The ribosome maturation factor RimM posed a problem of mixed chemistry. At this site, aliphatic and aromatic side chains lay among acidic ones, along strands and loops with exposed backbone groups. A binder had to cover the nonpolar surface while finding partners for the polar groups it took out of water. All structures and binding outcomes described here were computed, not measured.

The target sequence was: MNSLENLILVGVIKSCHGIKGHIILKSFTIPTTKILERNLVNESQENINIKLISQNAKGELICTFNDISTRNEAENLKGYKLFCLRASLPELEEDEFYIADLNHLTILDQDHKKVGKIKNILNFGAGDIIEIEFLDQTTELLPFNKQFFPVITKNYGILNYKREV

The starting minibinder, of 84 residues, was: MEEIIRRAKELFGRDFEPAPVSSWQWDPEHRVYQLRVRDRRIDDRVFAVEDLETGEFEFHLVDEEERQRERERPREQYARIPLQ

This is the structural model for those sequences.
């Protein structure tokens, strides 16, 4: 946990592709090709160099990986995680938040008493929706906006929502 | 809201009612409505997205499979989401 707080997971090698050491990269960036703009490292913070060869019909990226050139080398990379450093990310704009900082965030009421936590951030085609888990383990789906979350910090959020009795 | 509930019943075959958080402005061009199934044993939701320029609606049924799919969808942990 602590050593990974400075690292942001941005992709994983799904499988090898072909015989020349190419890999199929599953990108977690939005858009998926944005991973190509990042300074990539592994869990030990060693630099990773990738270059795009093509995209397949599923939108997955076929890339080179460092200097490897054989299928045997590429096969050893299945499950290999690619990160970038948190410090290398562009600055957040006002009222923007990383998903990593919202997941499991403690949620307080307007009297600063704990009422629950963010369980998930979901999107069903209607914008970002916060799944709140209350202390009694019931849940509710709320839009991520200032009407319902007037204050969000890295340590907690304030919820403006009155549950049904 | 009654029209949205009626259309959701036509599309998905269940009796819906407004969810506790039943509507909000998503962006300047879209308003979202949230419905829940009246039978509280079923945790399905509907999000109806109104395009305010055209008046057209897009309906999204969210059942347990869709919830699980979205929970498992890989998301960039450093993805930026705006607080609107």
């Amino acid at each position: 946990m602590n050593s990974l707080e400075n690292l942001i997971l941005v992709g994983v090698i799904k499988s090898c592709h072909g015989i020349k050491g190419h890999i199929i990269l599953k990108s977690f960036t939005i858009p998926t090709t944005k991973i190509l703009e990042r300074n990539l490292v592994n869990e030990s913070q060693e630099n990773i160099n990738i270059k795009l060869i093509s995209q397949n019909a599923k939108g997955e990226l076929i890339c080179t990986f460092n200097d490897i050139s054989t299928r045997n080398e590429a096969e050893n990379l299945k499950g290999y995680k690619l990160f970038c450093l948190r410090a290398s990310l562009p600055e957040l704009e006002e009222d923007e938040f990383y998903i990593a900082d919202l997941n499991h965030l403690t949620i307080l009421d307007q009297d600063h008493k704990k009422v629950g936590k963010i369980k998930n951030i979901l999107n069903f085609g209607a914008g970002d929706i916060i799944e709140i888990e209350f202390l009694d383990q019931t849940t509710e789906l709320l839009p991520f906006n200032k009407q319902f979350f007037p204050v969000i910090t890295k340590n907690y959020g304030i919820l403006n929502y009155k549950r049904e009795v | 809201m009654e029209e949205i509930i009626r259309r959701a019943k036509e599309l998905f075959g269940r009796d819906f009612e407004p969810a506790p958080v039943s509507s909000w402005q998503w962006d300047p061009e879209h308003r979202v409505y949230q419905l829940r199934v009246r039978d509280r044993r079923i945790d399905d939701r509907v999000f109806a997205v109104e395009d305010l320029e055209t008046g057209e609606f897009e309906f999204h049924l969210v059942d347990e499979e869709e919830r699980q799919r979205e929970r498992e969808r890989p998301r960039e942990q450093y993805a930026r989401i705006p607080l609107q």

Each step edited the template, meaning the best binder so far, and was compared with it.

## Step 1: P20->Y and E76->H

Binder loop residue P20 rested against target E140, while E76, in the loop after helix 2, made a backbone hydrogen bond with target F28 and touched T29. Predicted affinity decreased, and the template stayed as it was.

Y20 reached target Y161 and E164 and bonded to the K162 backbone. H76, however, lost the bond to F28, and binder Q77 lost its bond to target N103. Those losses may have outweighed the gains, though neither edit was tested alone.

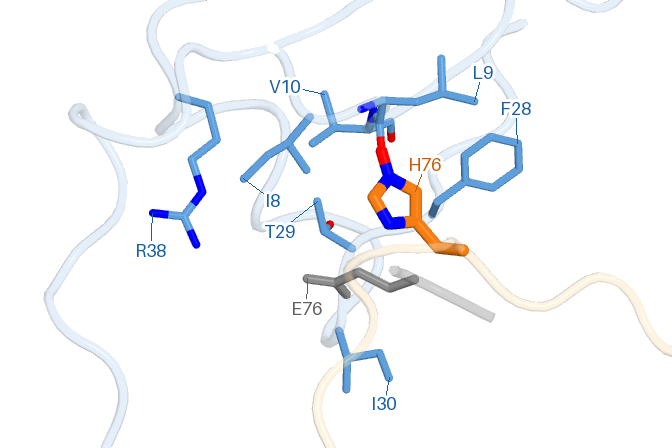
E76->H is shown with the old side chain in gray, the new one in orange, and target residues including F28, T29 and I30 in blue. The close-ups each come from a single predicted structure, whose polar contacts are dashed; only those that persist from model to model count as bonds in the text.

## Step 2: E76->G and L83->S

E76, the partner of target F28, was replaced together with L83, which lay near the binder's C terminus against target F97 and F144 through K146 and bonded to the D95 backbone. Predicted binding was essentially unchanged, and neither edit was kept.

S83 made no lasting contact, and G76 only grazed the target. The binder shifted, bringing its R67 to target N120 and E131, which perhaps compensated.

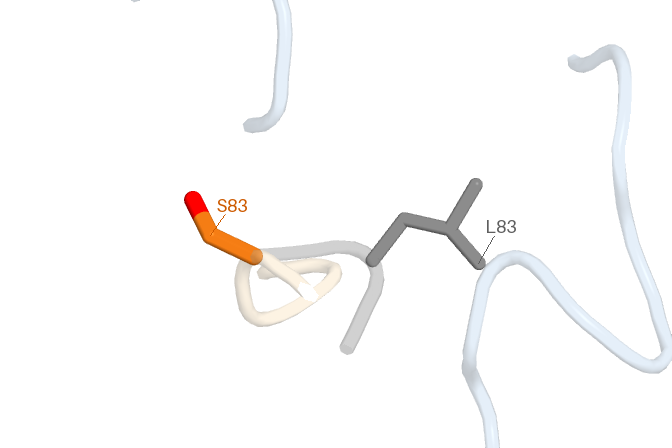
L83->S is shown with the old binder laid onto the new pose and no target residue near enough to draw.

## Step 3: W26->L and I81->H

W26, on binder strand 2, covered target G125 through G127. I81, on strand 6, sat among target I99, L102, D128 and F144. The variant came out about level in the prediction and was set aside.

L26 touched only A126. H81 retained the backbone pairing with target F97 and hydrogen-bonded to D128, so a polar interaction may have offset the lost packing against L102 and F144.

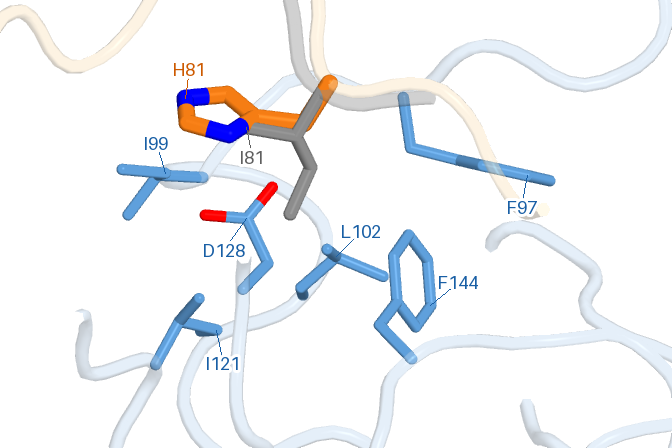
I81->H is shown among target F97, I99, L102, D128 and F144.

## Step 4: F47->I and P74->N

F47, on binder strand 4, lay against target F124, A126 and L141, whereas P74, in helix 2, scarcely reached target F28. Computed binding went up, and this variant became the template.

I47 held on to F124 and L141 and exchanged A126 for I129. N74 met target I99 and hydrogen-bonded to N120 and the I121 backbone. An amide can satisfy polar groups that proline cannot, and removing proline may also have relaxed the helix, but the credit could not be divided between the edits.

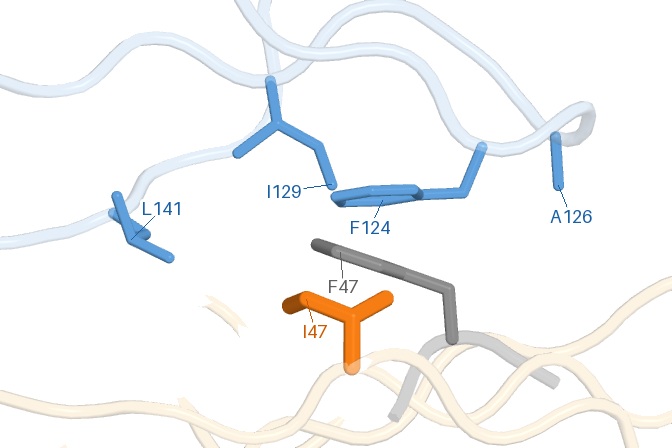
F47->I is shown with target F124, A126, I129 and L141.

## Step 5: E70->Q

In the new template, E70 of helix 2 leaned on target L122. With this single edit, predicted affinity increased, and Q70 was carried forward.

The glutamine stayed on L122 and bonded to the target N123 backbone, as E70 had in the starting design. Glutamine has much the same reach as glutamate, but it can donate hydrogen bonds and costs less to desolvate, which probably suited this spot.

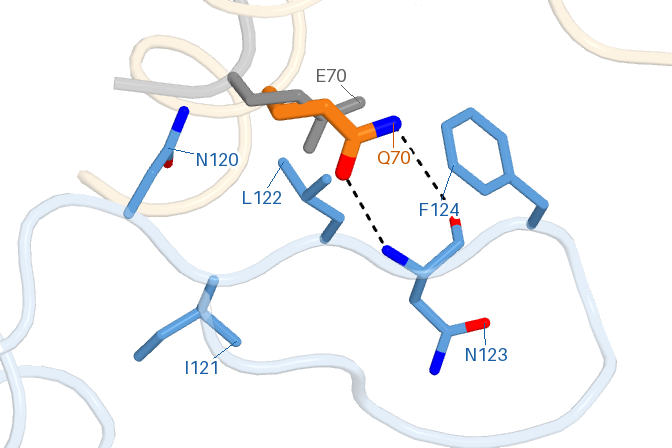
E70->Q is shown beside target N120 through F124.

## Step 6: R75->I

R75, at the end of binder helix 2, by now had no consistent partner on the target. Computed binding hardly moved, so the arginine stayed.

I75 did settle against target F28, but a nonpolar contact there apparently added little.

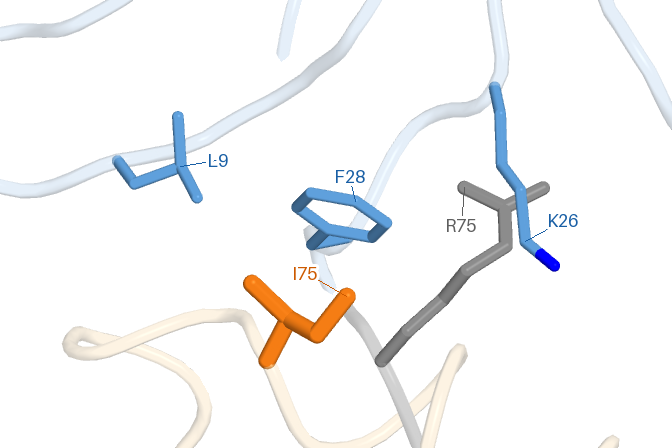
R75->I is shown with target L9, K26 and F28.

## Step 7: W24->V and Y78->W

W24, on binder strand 2, spanned target I129 and P143, while loop residue Y78 only brushed target Y98. The pair was inferior by the score and was dropped.

W78 spread over target I8, V10, T29, K34, R38 and L89, but V24 no longer reached I129. Uncovering that hydrophobic residue plausibly cost more than the new patch returned, although W78 could itself have been unfavorable.

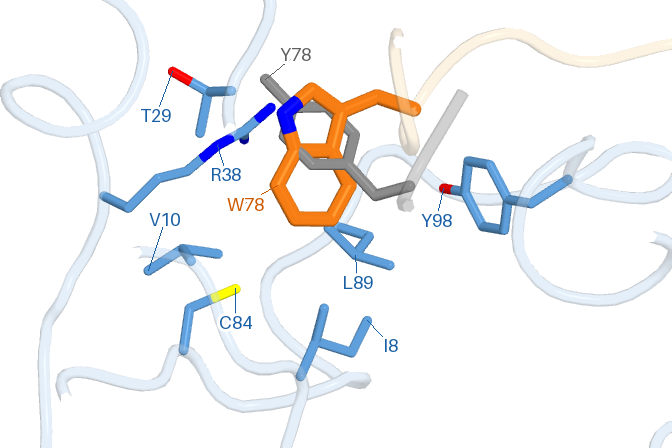
Y78->W is shown with target residues including I8, V10, T29, R38 and L89.

## Step 8: V32->A and Q77->F

Binder V32, on strand 3, and loop residue Q77 made only glancing contact with target A126 and I99, respectively. This variant came out behind in the prediction, leaving the template in place.

A32 remained marginal, and F77 lodged against target V10, T29, R38, C84 and L89. The contacts did not explain the decline, though once again an aromatic ring on this patch had come without a net gain.

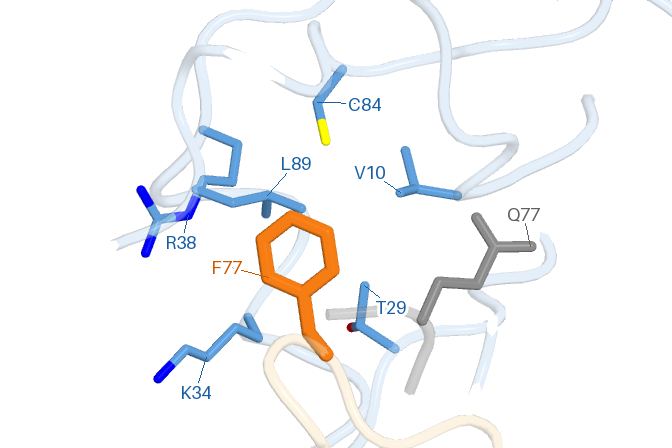
Q77->F is shown near target V10, T29, R38 and L89, with the old binder laid onto the new pose.

## Step 9: A79->P

Binder loop residue A79 touched target I99 and shared a backbone hydrogen bond with it. Predicted affinity held about steady, and alanine was retained.

P79 preserved these interactions. Since proline has no amide hydrogen, the bond presumably used the binder's carbonyl.

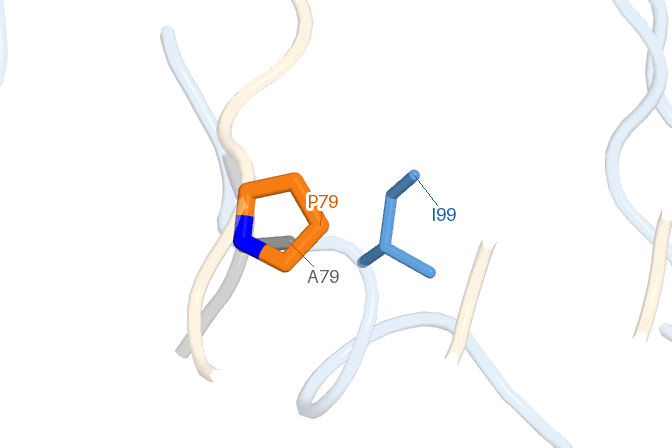
A79->P is shown next to target I99.

## Step 10: Q77->L and L83->D

Binder Q77 skimmed target I99, while L83 nestled among target D95, F97, F144, N145 and K146. Predicted binding was reduced, and both edits were discarded.

L77 made little contact, and D83 withdrew to the fringe of K146. Binder A79 also lost its bond to target I99, and binder R80 left target L92 and Y98. Because serine had been tolerated at 83 in step 2, the trouble may have been a carboxylate near target D95 more than the missing leucine, though L77 could have contributed.

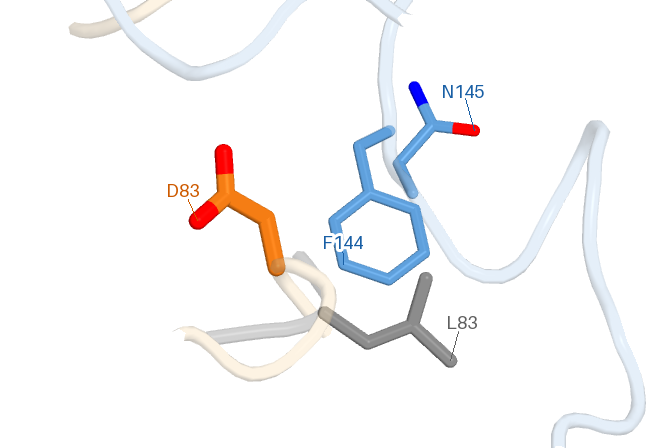
L83->D is shown with target F144 and N145, the old binder laid onto the new pose.

## Step 11: I47->L and H60->W

Binder I47 contacted target F124 and I129, and H60, on strand 5, also met F124. Computed binding went down sharply, and the template stood.

Both new side chains still touched F124, but L47 lost I129, while binder W26 gained a bond to the target A126 backbone. These changes seemed too modest for so large a drop, especially as F47 had not reached I129 either. Altered branching and a bulky indole may together have fitted poorly around F124.

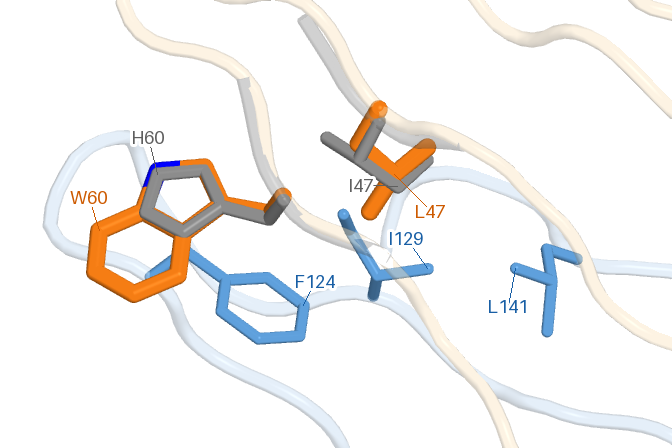
I47->L and H60->W are shown with target F124, I129 and L141, the old binder laid onto the new pose.

## Step 12: E76->T

In this template, binder loop residue E76 was only loosely in touch with target F28. The edit left predicted binding about the same and was not adopted.

T76 was equally peripheral, suggesting that neither charge nor length mattered much here.

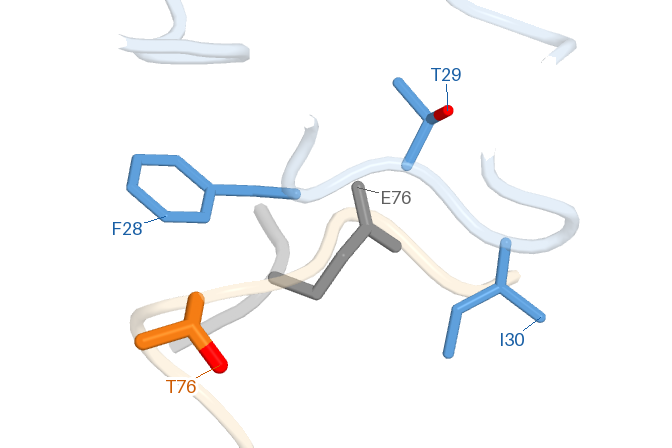
E76->T is shown with target F28, T29 and I30.

## Step 13: A79->F

Binder A79, the backbone partner of target I99, was given an aromatic side chain. The result was roughly a tie by the score, and A79 remained.

F79 kept the bond and extended to target F28, T29 and I30. With alanine, proline and phenylalanine faring alike, this position seemed to contribute mainly through its backbone.

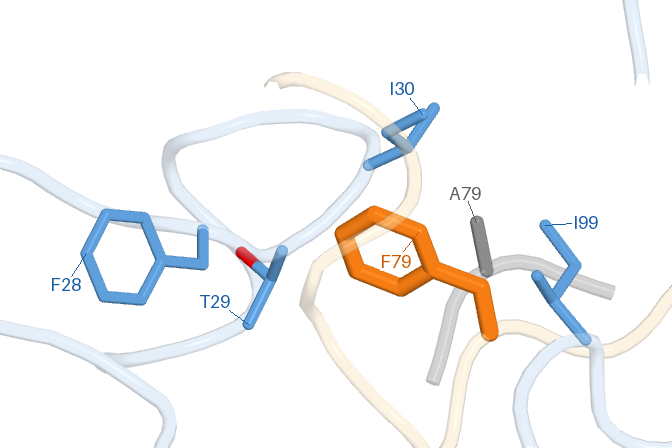
A79->F is shown with target F28, T29, I30 and I99.

## Step 14: Q70->S and I81->N

Binder Q70 lay on target L122 and bonded to N123. I81 paired with the target F97 backbone and filled the space by I99, L102 and F144. Predicted affinity decreased, so neither edit was taken up.

S70 lost its bond, probably being too short. N81 all but left the target, and the neighboring binder residues followed, A79 losing its bond to I99 and R80 its salt bridge to target E96. Unlike histidine, asparagine apparently could not keep this strand seated, though either edit might have caused the decline.

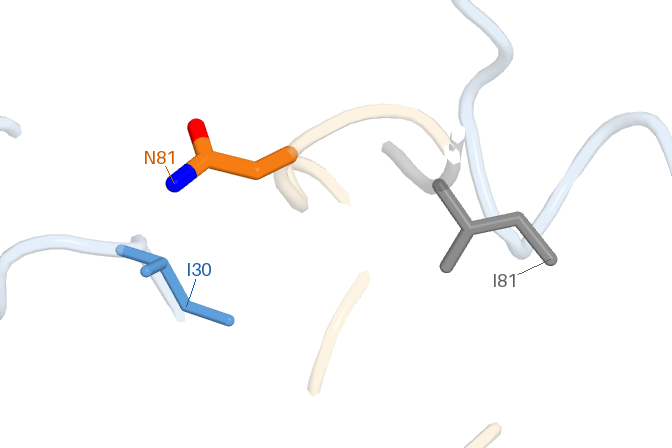
I81->N is shown with target I30, the old binder laid onto the new pose.

## Step 15: V21->Y and Q77->R

Binder loop residue V21 sat against target L142, F148 and Y161, and Q77 was at the edge of target I99. There was no appreciable change in computed binding, and the template was kept.

Y21 traded Y161 for target P143, R77 reached target I30, and binder N74 lost its bond to target N120. The gains and losses may simply have cancelled.

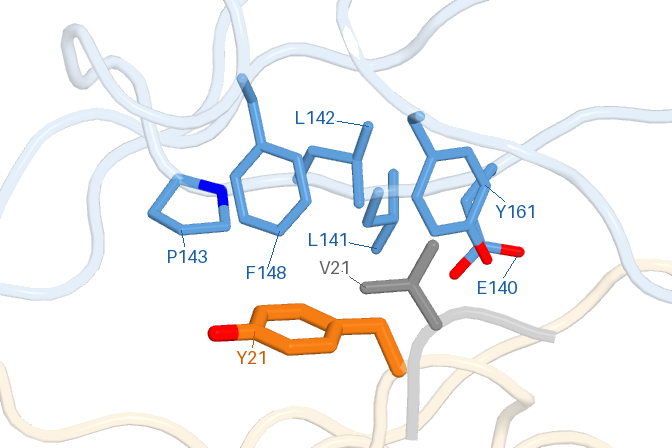
V21->Y is shown with target residues including L142, P143, F148 and Y161.

## The best design and what the target favored

The best design was the template from step 5, carrying F47->I, E70->Q and P74->N. It came out far ahead of the start in the prediction, with a confidently modelled interface.

Its sequence was: MEEIIRRAKELFGRDFEPAPVSSWQWDPEHRVYQLRVRDRRIDDRVIAVEDLETGEFEFHLVDEEERQRQRERNREQYARIPLQ

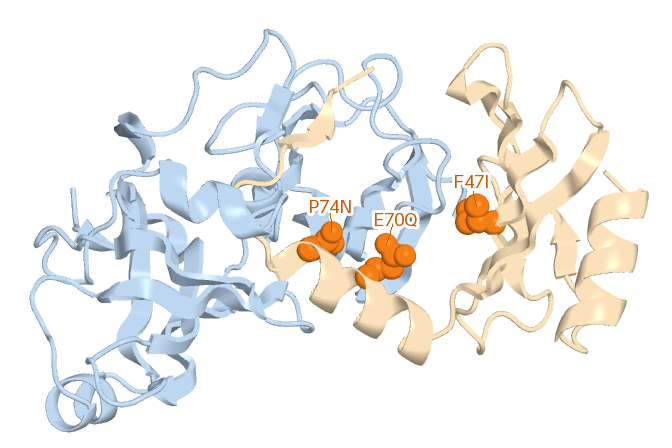
The final complex is shown with the target in pale blue, the binder in pale orange, and the side chains from F47->I, E70->Q and P74->N as orange spheres.

The predictions favored neutral amides on binder helix 2, facing target N120 through N123. The evidence was cleanest for Q70, since N74 arrived together with I47. They also favored well-fitted nonpolar cover for target F124, I129 and P143, supplied by isoleucine at binder position 47 and tryptophan at 24, with histidine retained at 60.

Along the binder's tail, the favored arrangement paired the backbones of 79, 81 and 83 with target I99, F97 and D95, with R80 bridging to target E96. Position 81 appeared to need a side chain that stayed seated, as isoleucine and histidine did, whereas 75, 76 and 79 tolerated single edits without benefit.

The changes to avoid were all inferred from paired edits. The predictions most disfavored leucine at binder position 47 combined with tryptophan at 60. They also argued against a small residue at 24, serine at 70 with asparagine at 81, and an acid at 83. Large aromatics at 77 or 78 touched more of the target, but the variants carrying them had lower predicted affinity.